# Shaping a nanobody against an integron protein from Stenotrophomonas ginsengisoli

This site mixes greasy leucine and isoleucine side chains with polar groups, acidic residues and glycines that offer little but backbone. A binder has to cover the nonpolar parts while paying for every polar group it takes away from water. The target is a protein annotated as Integron from Stenotrophomonas ginsengisoli, possibly one domain of it, and the binder is a nanobody (VHH).

Target sequence: MTCALTLLAACSSPAAAAPEAQPVWVGEQPDLDACGGLGQISGNGPQAVHAGPGNQHAVIARLQPGTPAWLCDSAGDGQWIGIVHADDPDQDCGVSVAVPTHQPYRGPCRSGWVRATAVQLLAG

Starting nanobody: QVQLVESGGGLVQAGGSLRLSCTASGRTDNIQAMAWFRQAPGKEREFLATVDWSTGNTYYMDSVKGRFTISRDKGKNTVYLQMDSLKPEDTAVYYCTALELLGRFRSYWGQGTQVTVSS

Structure prediction before any mutation:
């Protein structure tokens, strides 16, 4: 009977582990900006920012349409865009200068992943 | 690498029209968008309009909406800026840009073309 109670507890499906966060990578070459694109959040309402490139990754922020974002990384054949963004438009995120190695973003701003359809490309 | 060559700038009277062209060459298969910026003397570069390369969807700043039209011809790798109802304050160097995604985002800029609108 104790095993049956343990089996009843074991019969509850264990919660699937959340997928690992995937950092946004920046940097490329010594004479190029760490993030090569500029965009803004688009759509009819707030857009989810995920901890990794995919719906299975936790939502870590929601951004209003019109929010500027640096476009740094991509995944899923371009369906997911790794962005860097700040609440304060005057905040220097350290991505408009060269970062000479390919590395995870570790600057003072926030980073994460949005669907490509959630971003209006503005070019550079 | 992507090279961008603008043309079509010049002198035009206020109220007139001008069409800018910009042709991309080189590694063009991964261009995601092309856009127009301008820079007037003593001012910072100003974004004007962009076109999504695959869908043709466009986006405009309010300052030019209704007067400027961005369009593209994928077969010629060319973006256009049709500028109508020109005003003296439209006087600037106009820059074509391209946004490439090949693993990572990269931006390319043309040399610029001067547009001068006389009163």

Numbering runs sequentially along each chain, without an antibody scheme. Every structure and outcome here is a computed forecast of the interface, and none is a laboratory measurement. Each trial alters the best design so far, called the incumbent, and is compared with it.

## Trial 1: G103A

Binder G103, in CDR3, hydrogen-bonds through its backbone to target S74. What does adding a methyl group do?

Prediction: The change greatly weakens binding. The variant has no reliable placement on the target. The loop may need a backbone shape that glycine adopts easily, or may lack room for a side chain.

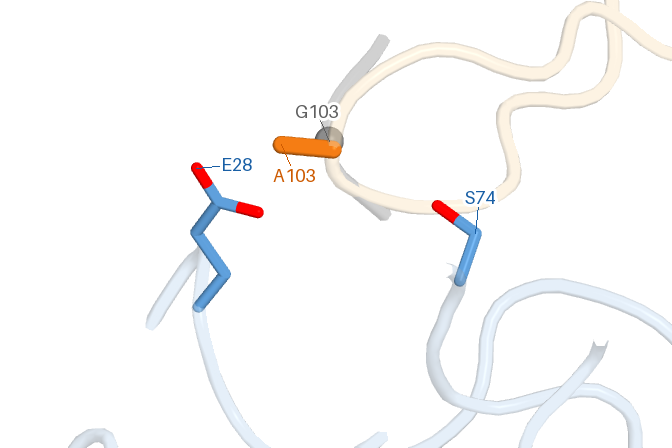
Binder change G103A near target E28 and S74, with the old side chain gray, the new one orange and target residues blue. Here and below, any dashes link polar atoms that lie close in one sampled model; the description keeps to bonds found in a majority of the models.

## Trial 2: L102G

Binder L102, also in CDR3, makes no lasting contact with the target. What happens without its side chain?

Prediction: Binding is expected to weaken sharply, and no dependable complex forms in the model. Target contacts do not explain this; glycine may leave the loop too flexible.

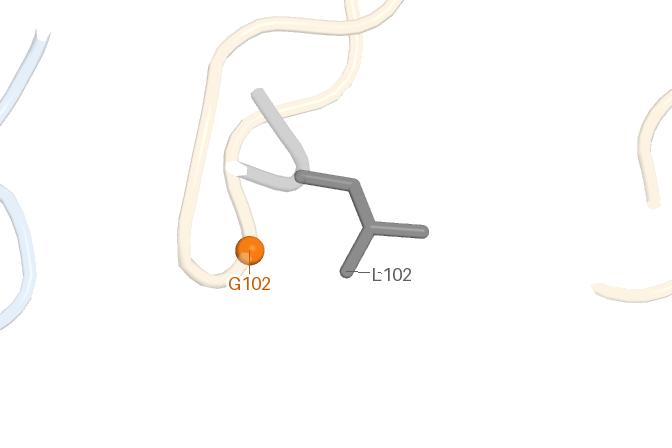
Binder change L102G, with no target residue near enough to draw.

## Trial 3: S54D

Binder S54, in CDR2, has no consistent partner on the target. How does a negative charge fare here?

Prediction: Modelled binding stays about the same, and the incumbent is kept. Aspartate finds no partner either and probably remains in water.

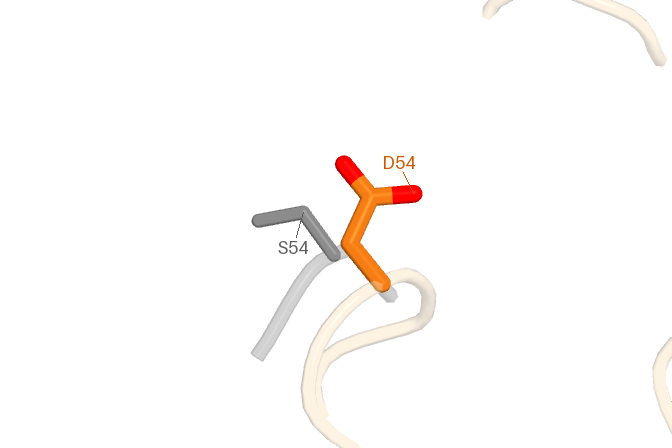
Binder change S54D, with no target residue within drawing range.

## Trial 4: R104Q

Binder R104, in CDR3, hydrogen-bonds to the backbone of target G27 and to target H102, against which it also rests. What follows from a neutral amide?

Prediction: Computed binding is essentially unchanged, so arginine stays. Glutamine keeps a hydrogen bond to H102, adds others to target W25 and E28, and lies against E28 and C72. The position seems not to need a positive charge.

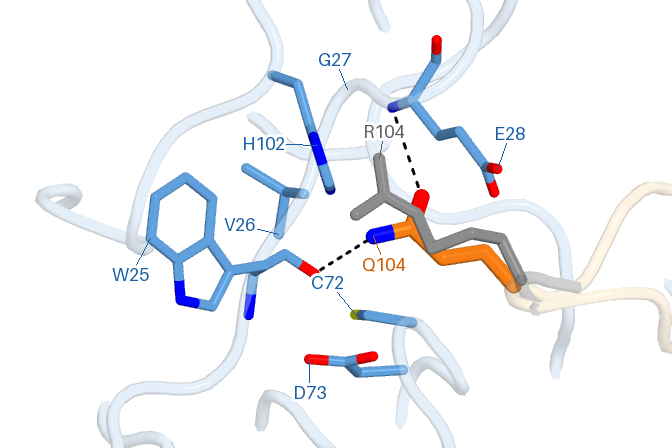
Binder change R104Q among target W25, G27, E28, C72 and H102.

## Trial 5: T50Y

Binder T50, in CDR2, only grazes target Q120 and L121. What does a large aromatic side chain do there?

Prediction: Tyrosine is predicted to weaken binding severely. The model cannot settle on a complex, perhaps because the ring is too bulky for the space beside this target strand.

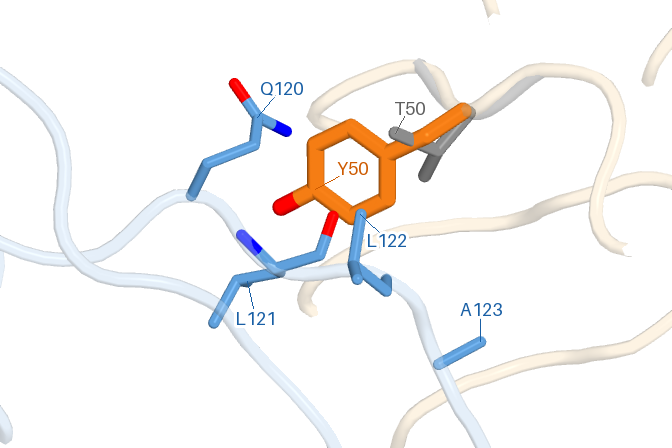
Binder change T50Y overlaid on the incumbent's pose, with target Q120, L121, L122 and A123.

## Trial 6: D52Y

Binder D52, in CDR2, makes no stable contact with the target. How does tyrosine compare?

Prediction: The change strengthens modelled binding, and this variant becomes the incumbent. Y52 lies against target Q120 and L121 and hydrogen-bonds to Q120 and the L121 backbone, while binder A33 loses touch with L121. The gain could come from the new contacts, from removing a charge beside an uncharged surface, or both.

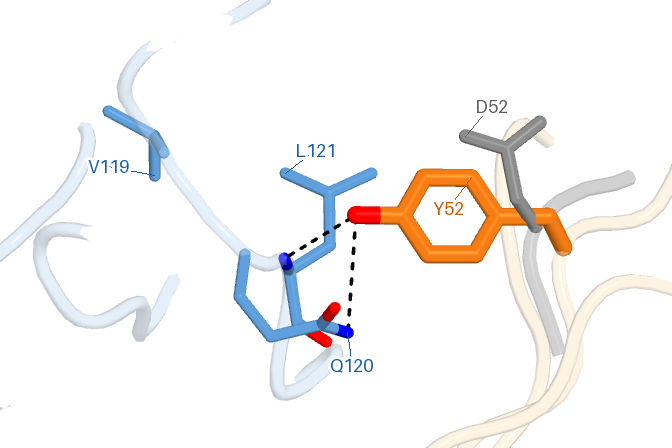
Binder change D52Y beside target V119, Q120 and L121.

## Trial 7: Y59Q

Binder Y59, in CDR2, hydrogen-bonds to target Q40 and rests on Q40, Q120 and L122. What if glutamine takes its place?

Prediction: Expected binding becomes much weaker, with no trustworthy pose. Glutamine can still form hydrogen bonds, so the missing ring is the likelier cause.

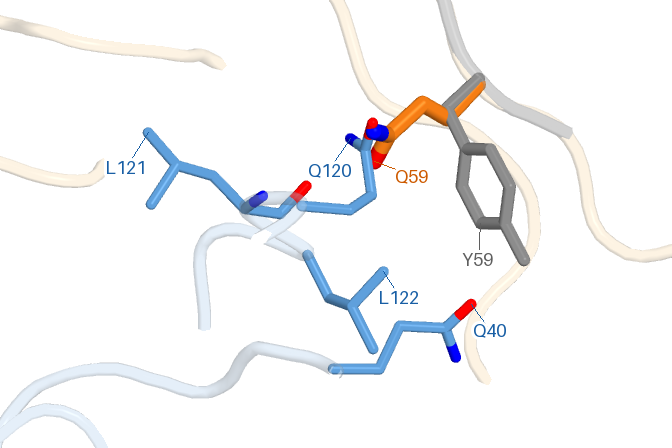
Binder change Y59Q overlaid on the incumbent's pose, with target Q40, Q120, L121 and L122.

## Trial 8: Y59R

The incumbent still has Y59 against target Q40, Q120 and L122. How does a long, positively charged arginine fare?

Prediction: Arginine is also predicted to weaken binding greatly, and its complex is uncertain. A flexible, charged side chain probably covers this uncharged patch less well than a rigid ring.

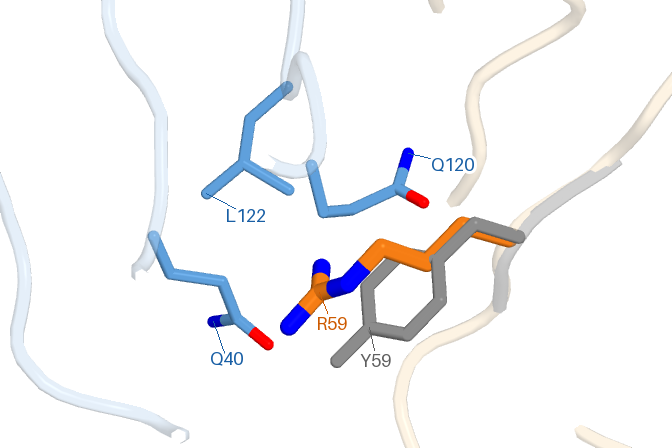
Binder change Y59R overlaid on the incumbent's pose, with target Q40, Q120 and L122.

## Trial 9: L99V

Binder L99, in CDR3, sits against target L121 and A123. What is the effect of a shorter hydrophobic residue?

Prediction: Computed binding weakens markedly. Valine touches the same partners, but the surrounding interface shifts. Binder F37 moves from target G124 to A123, binder F47 and T50 gain contacts, and binder Y59 loses its Q40 hydrogen bond and its contact with Q120. Leucine's length may set the spacing between the proteins.

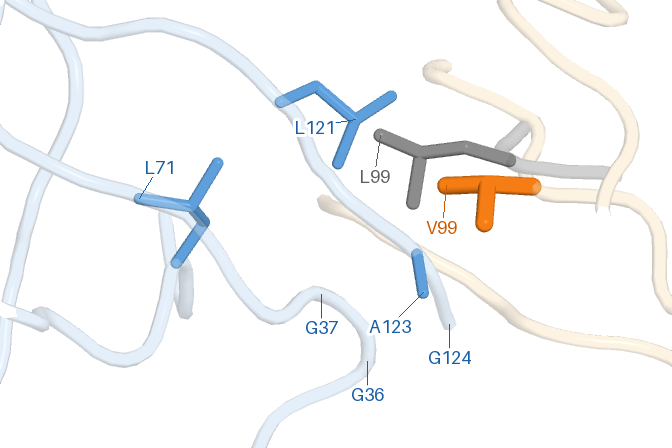
Binder change L99V near target G36, L71, L121, A123 and G124.

## Trial 10: Y52K

Binder Y52 lies against target Q120 and L121 and hydrogen-bonds to both. What does lysine do instead?

Prediction: The change weakens predicted binding. Lysine makes no lasting target contact; binder A33 regains L121, while binder F105 loses target D73. With no acidic partner on this stretch, the charge probably prefers water.

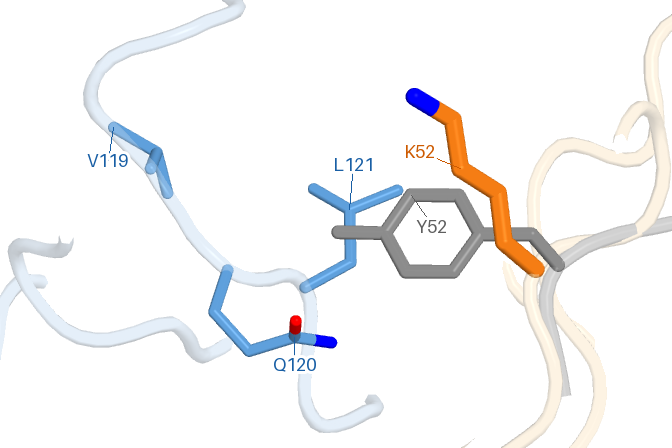
Binder change Y52K beside target V119, Q120 and L121.

## Trial 11: L99N and S107N

Binder L99 touches target L121 and A123, and binder S107, in CDR3, hydrogen-bonds to the backbone of target G36 and A123. What happens when both become asparagine?

Prediction: Together they are expected to weaken binding severely, leaving no credible pose. A polar group at 99 may suit its greasy neighbours poorly, and a larger residue at 107 may disturb the backbone pairing. Their effects cannot be separated.

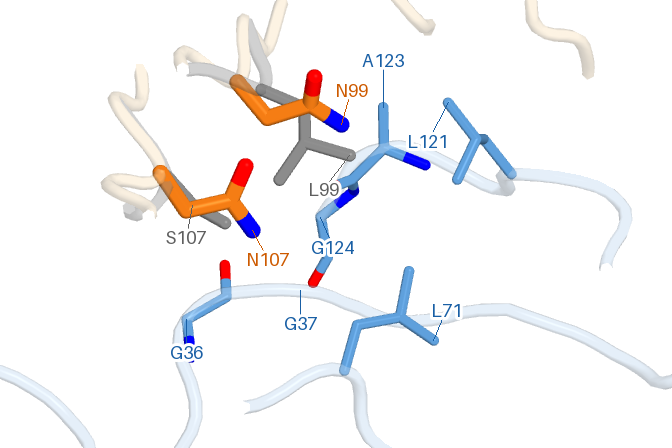
Binder changes S107N and L99N overlaid on the incumbent's pose, with target G36, L71, L121, A123 and G124.

## Trial 12: S54D and F105W

Binder S54 has no regular target contact, while binder F105, in CDR3, nestles among target G36, L71, C72, D73 and I81. How do aspartate and tryptophan fare together?

Prediction: The pair strengthens computed binding, and both changes enter the incumbent. W105 keeps those partners, reaches target L121, and hydrogen-bonds to the backbone of D73 and G36. Binder A33 also returns to L121. D54 still has no partner and made little difference alone in trial 3, so the larger ring filling this pocket is the likely source of the gain.

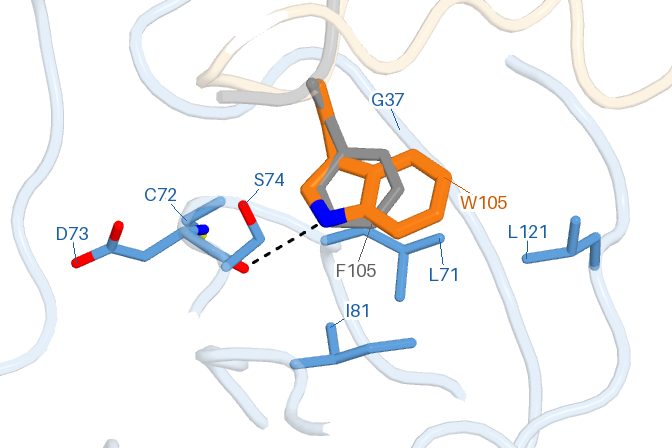
Binder change F105W among target L71, C72, D73, I81 and L121.

## Trial 13: Q32W and W105D

Binder Q32, in CDR1, brushes target L121, while binder W105 occupies the pocket lined by target L71, I81 and L121. What results from tryptophan at 32 and aspartate at 105?

Prediction: Modelled binding is far weaker, and the nanobody has no well-defined position. Aspartate would bring a charge to a greasy pocket next to acidic target D73, but crowding by W32 could also contribute.

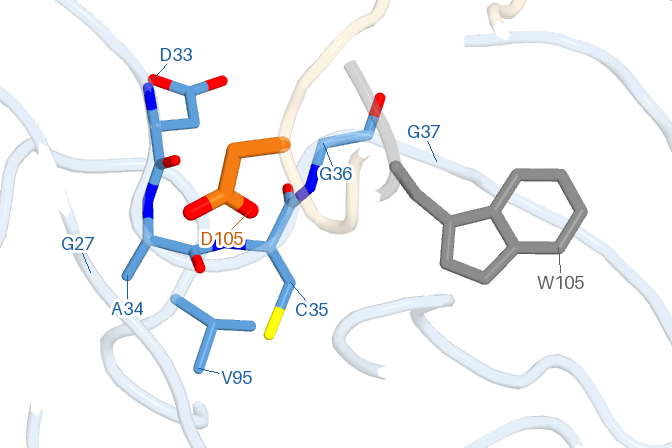
Binder change W105D overlaid on the incumbent's pose, with target D33, A34, C35, G36 and G37.

## Trial 14: R104Y

In the current incumbent, binder R104 forms a salt bridge with target E28 and a hydrogen bond to target H102. How does tyrosine compare?

Prediction: Tyrosine is predicted to strengthen binding and joins the incumbent. It gives up both polar interactions and lies against target E28 and Q29. Since glutamine only matched arginine, the benefit probably comes from the ring's broad face more than from losing the charge.

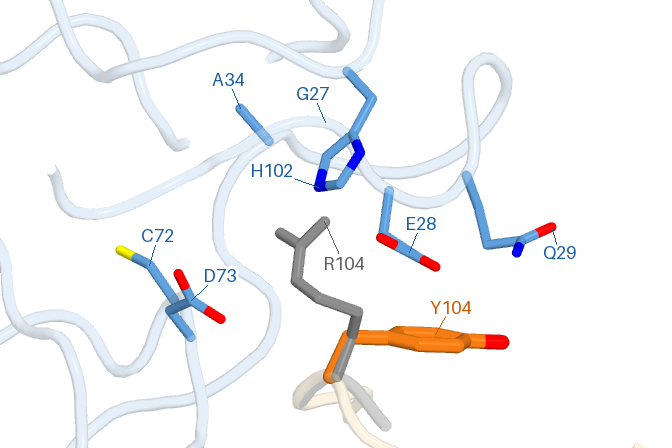
Binder change R104Y near target E28, Q29, C72, D73 and H102.

## Trial 15: L99R

Binder L99 still rests on target L121 and A123. What does arginine do in this space?

Prediction: Expected binding weakens drastically, and no convincing complex emerges. Arginine is probably too long and too polar for a spot that, judging also by valine, fits leucine closely.

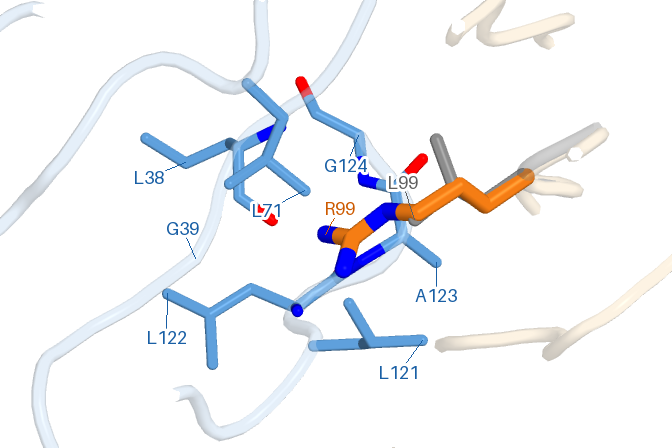
Binder change L99R overlaid on the incumbent's pose, with target L71, L121, L122, A123 and G124.

## Trial 16: Y52E and L101G

Binder Y52 engages target Q120 and L121, while binder L101, in CDR3, only skims target S74 and G78. What do glutamate at 52 and glycine at 101 do together?

Prediction: The combination weakens modelled binding. E52 just grazes target V119, Q120 and L121, and G101 has no lasting contact. A charge at 52 may again be unwelcome, though a looser CDR3 could equally be responsible.

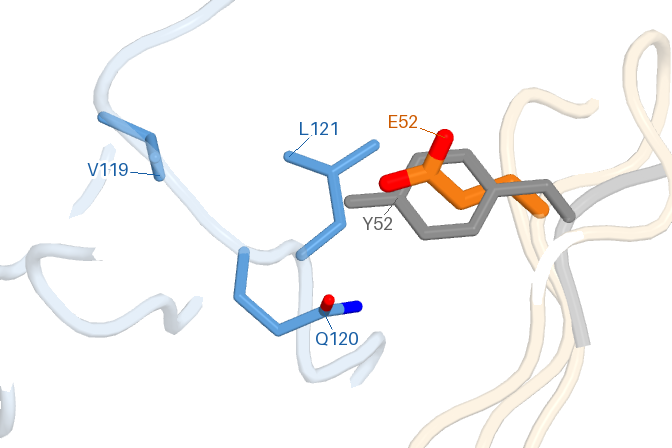
Binder change Y52E beside target V119, Q120 and L121.

## Trial 17: Y59F

Binder Y59 rests on target Q40, Q120 and L122 and hydrogen-bonds to Q40. What happens without its hydroxyl group?

Prediction: Computed binding holds about level, and tyrosine stays. Phenylalanine loses the hydrogen bond but covers the same residues. Alongside the glutamine and arginine trials, this points to the ring as the essential feature.

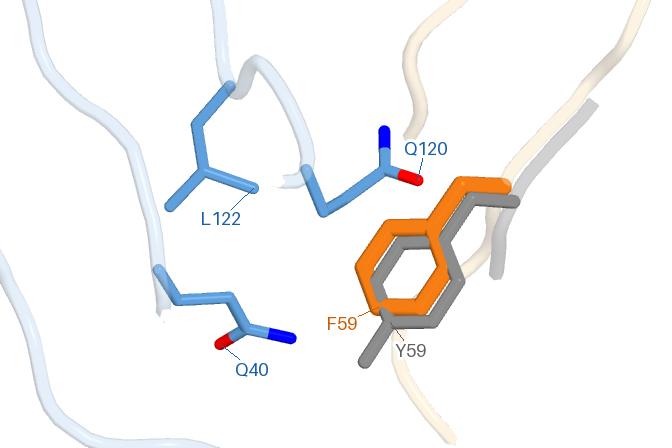
Binder change Y59F against target Q40, Q120 and L122.

## Trial 18: Y52T

Binder Y52 lies along target Q120 and L121, hydrogen-bonding to each. How does a small, neutral threonine fare?

Prediction: Predicted binding is roughly unchanged, and the incumbent stands. T52 only brushes Q120; binder T50 gains target L122, and binder W109 loses target G124. Tyrosine's contacts therefore seem dispensable, and avoiding a charge at 52 may matter more.

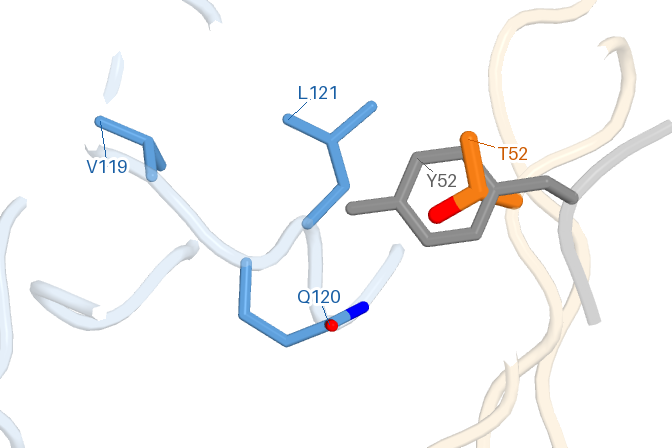
Binder change Y52T beside target V119, Q120 and L121.

## The resulting design

The best design overall comes from trial 14 and carries D52Y, S54D, R104Y and F105W. It is predicted to bind far more strongly than the starting nanobody, and its interface is modelled with confidence.

Final nanobody: QVQLVESGGGLVQAGGSLRLSCTASGRTDNIQAMAWFRQAPGKEREFLATVYWDTGNTYYMDSVKGRFTISRDKGKNTVYLQMDSLKPEDTAVYYCTALELLGYWRSYWGQGTQVTVSS

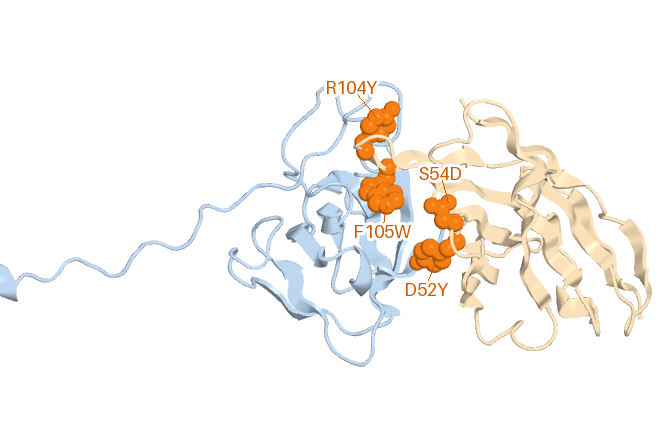
The whole final complex, with the target pale blue, the binder pale orange and side chains that differ from the start as orange spheres.

## What this target wants from a binder

The predictions favor nonpolar and aromatic coverage of the target's final stretch, Q120 to G124, and the neighbouring pocket. Binder 105 suits a large aromatic residue, apparently tryptophan over phenylalanine, against target L71, I81 and L121. Binder 99 prefers leucine against target L121 and A123. Binder 59 calls for a ring, tyrosine or phenylalanine, over target Q40, Q120 and L122.

At the edges, the predictions favor tyrosine at binder 104, beside target E28 and Q29, and an uncharged tyrosine or threonine at binder 52. Binder 54 accepts serine or aspartate. Binder S107 pairs with the backbone of target G36, and framework residues F37, F47 and W109 cover target L122 and G124, though none of these binder positions is tested alone.

The computed outcomes argue against charge at binder 52, 59 and 99, and probably at 105. They also discourage shortening L99, putting a bulky ring at 50, or disturbing L102 and G103, which may hold CDR3 in shape.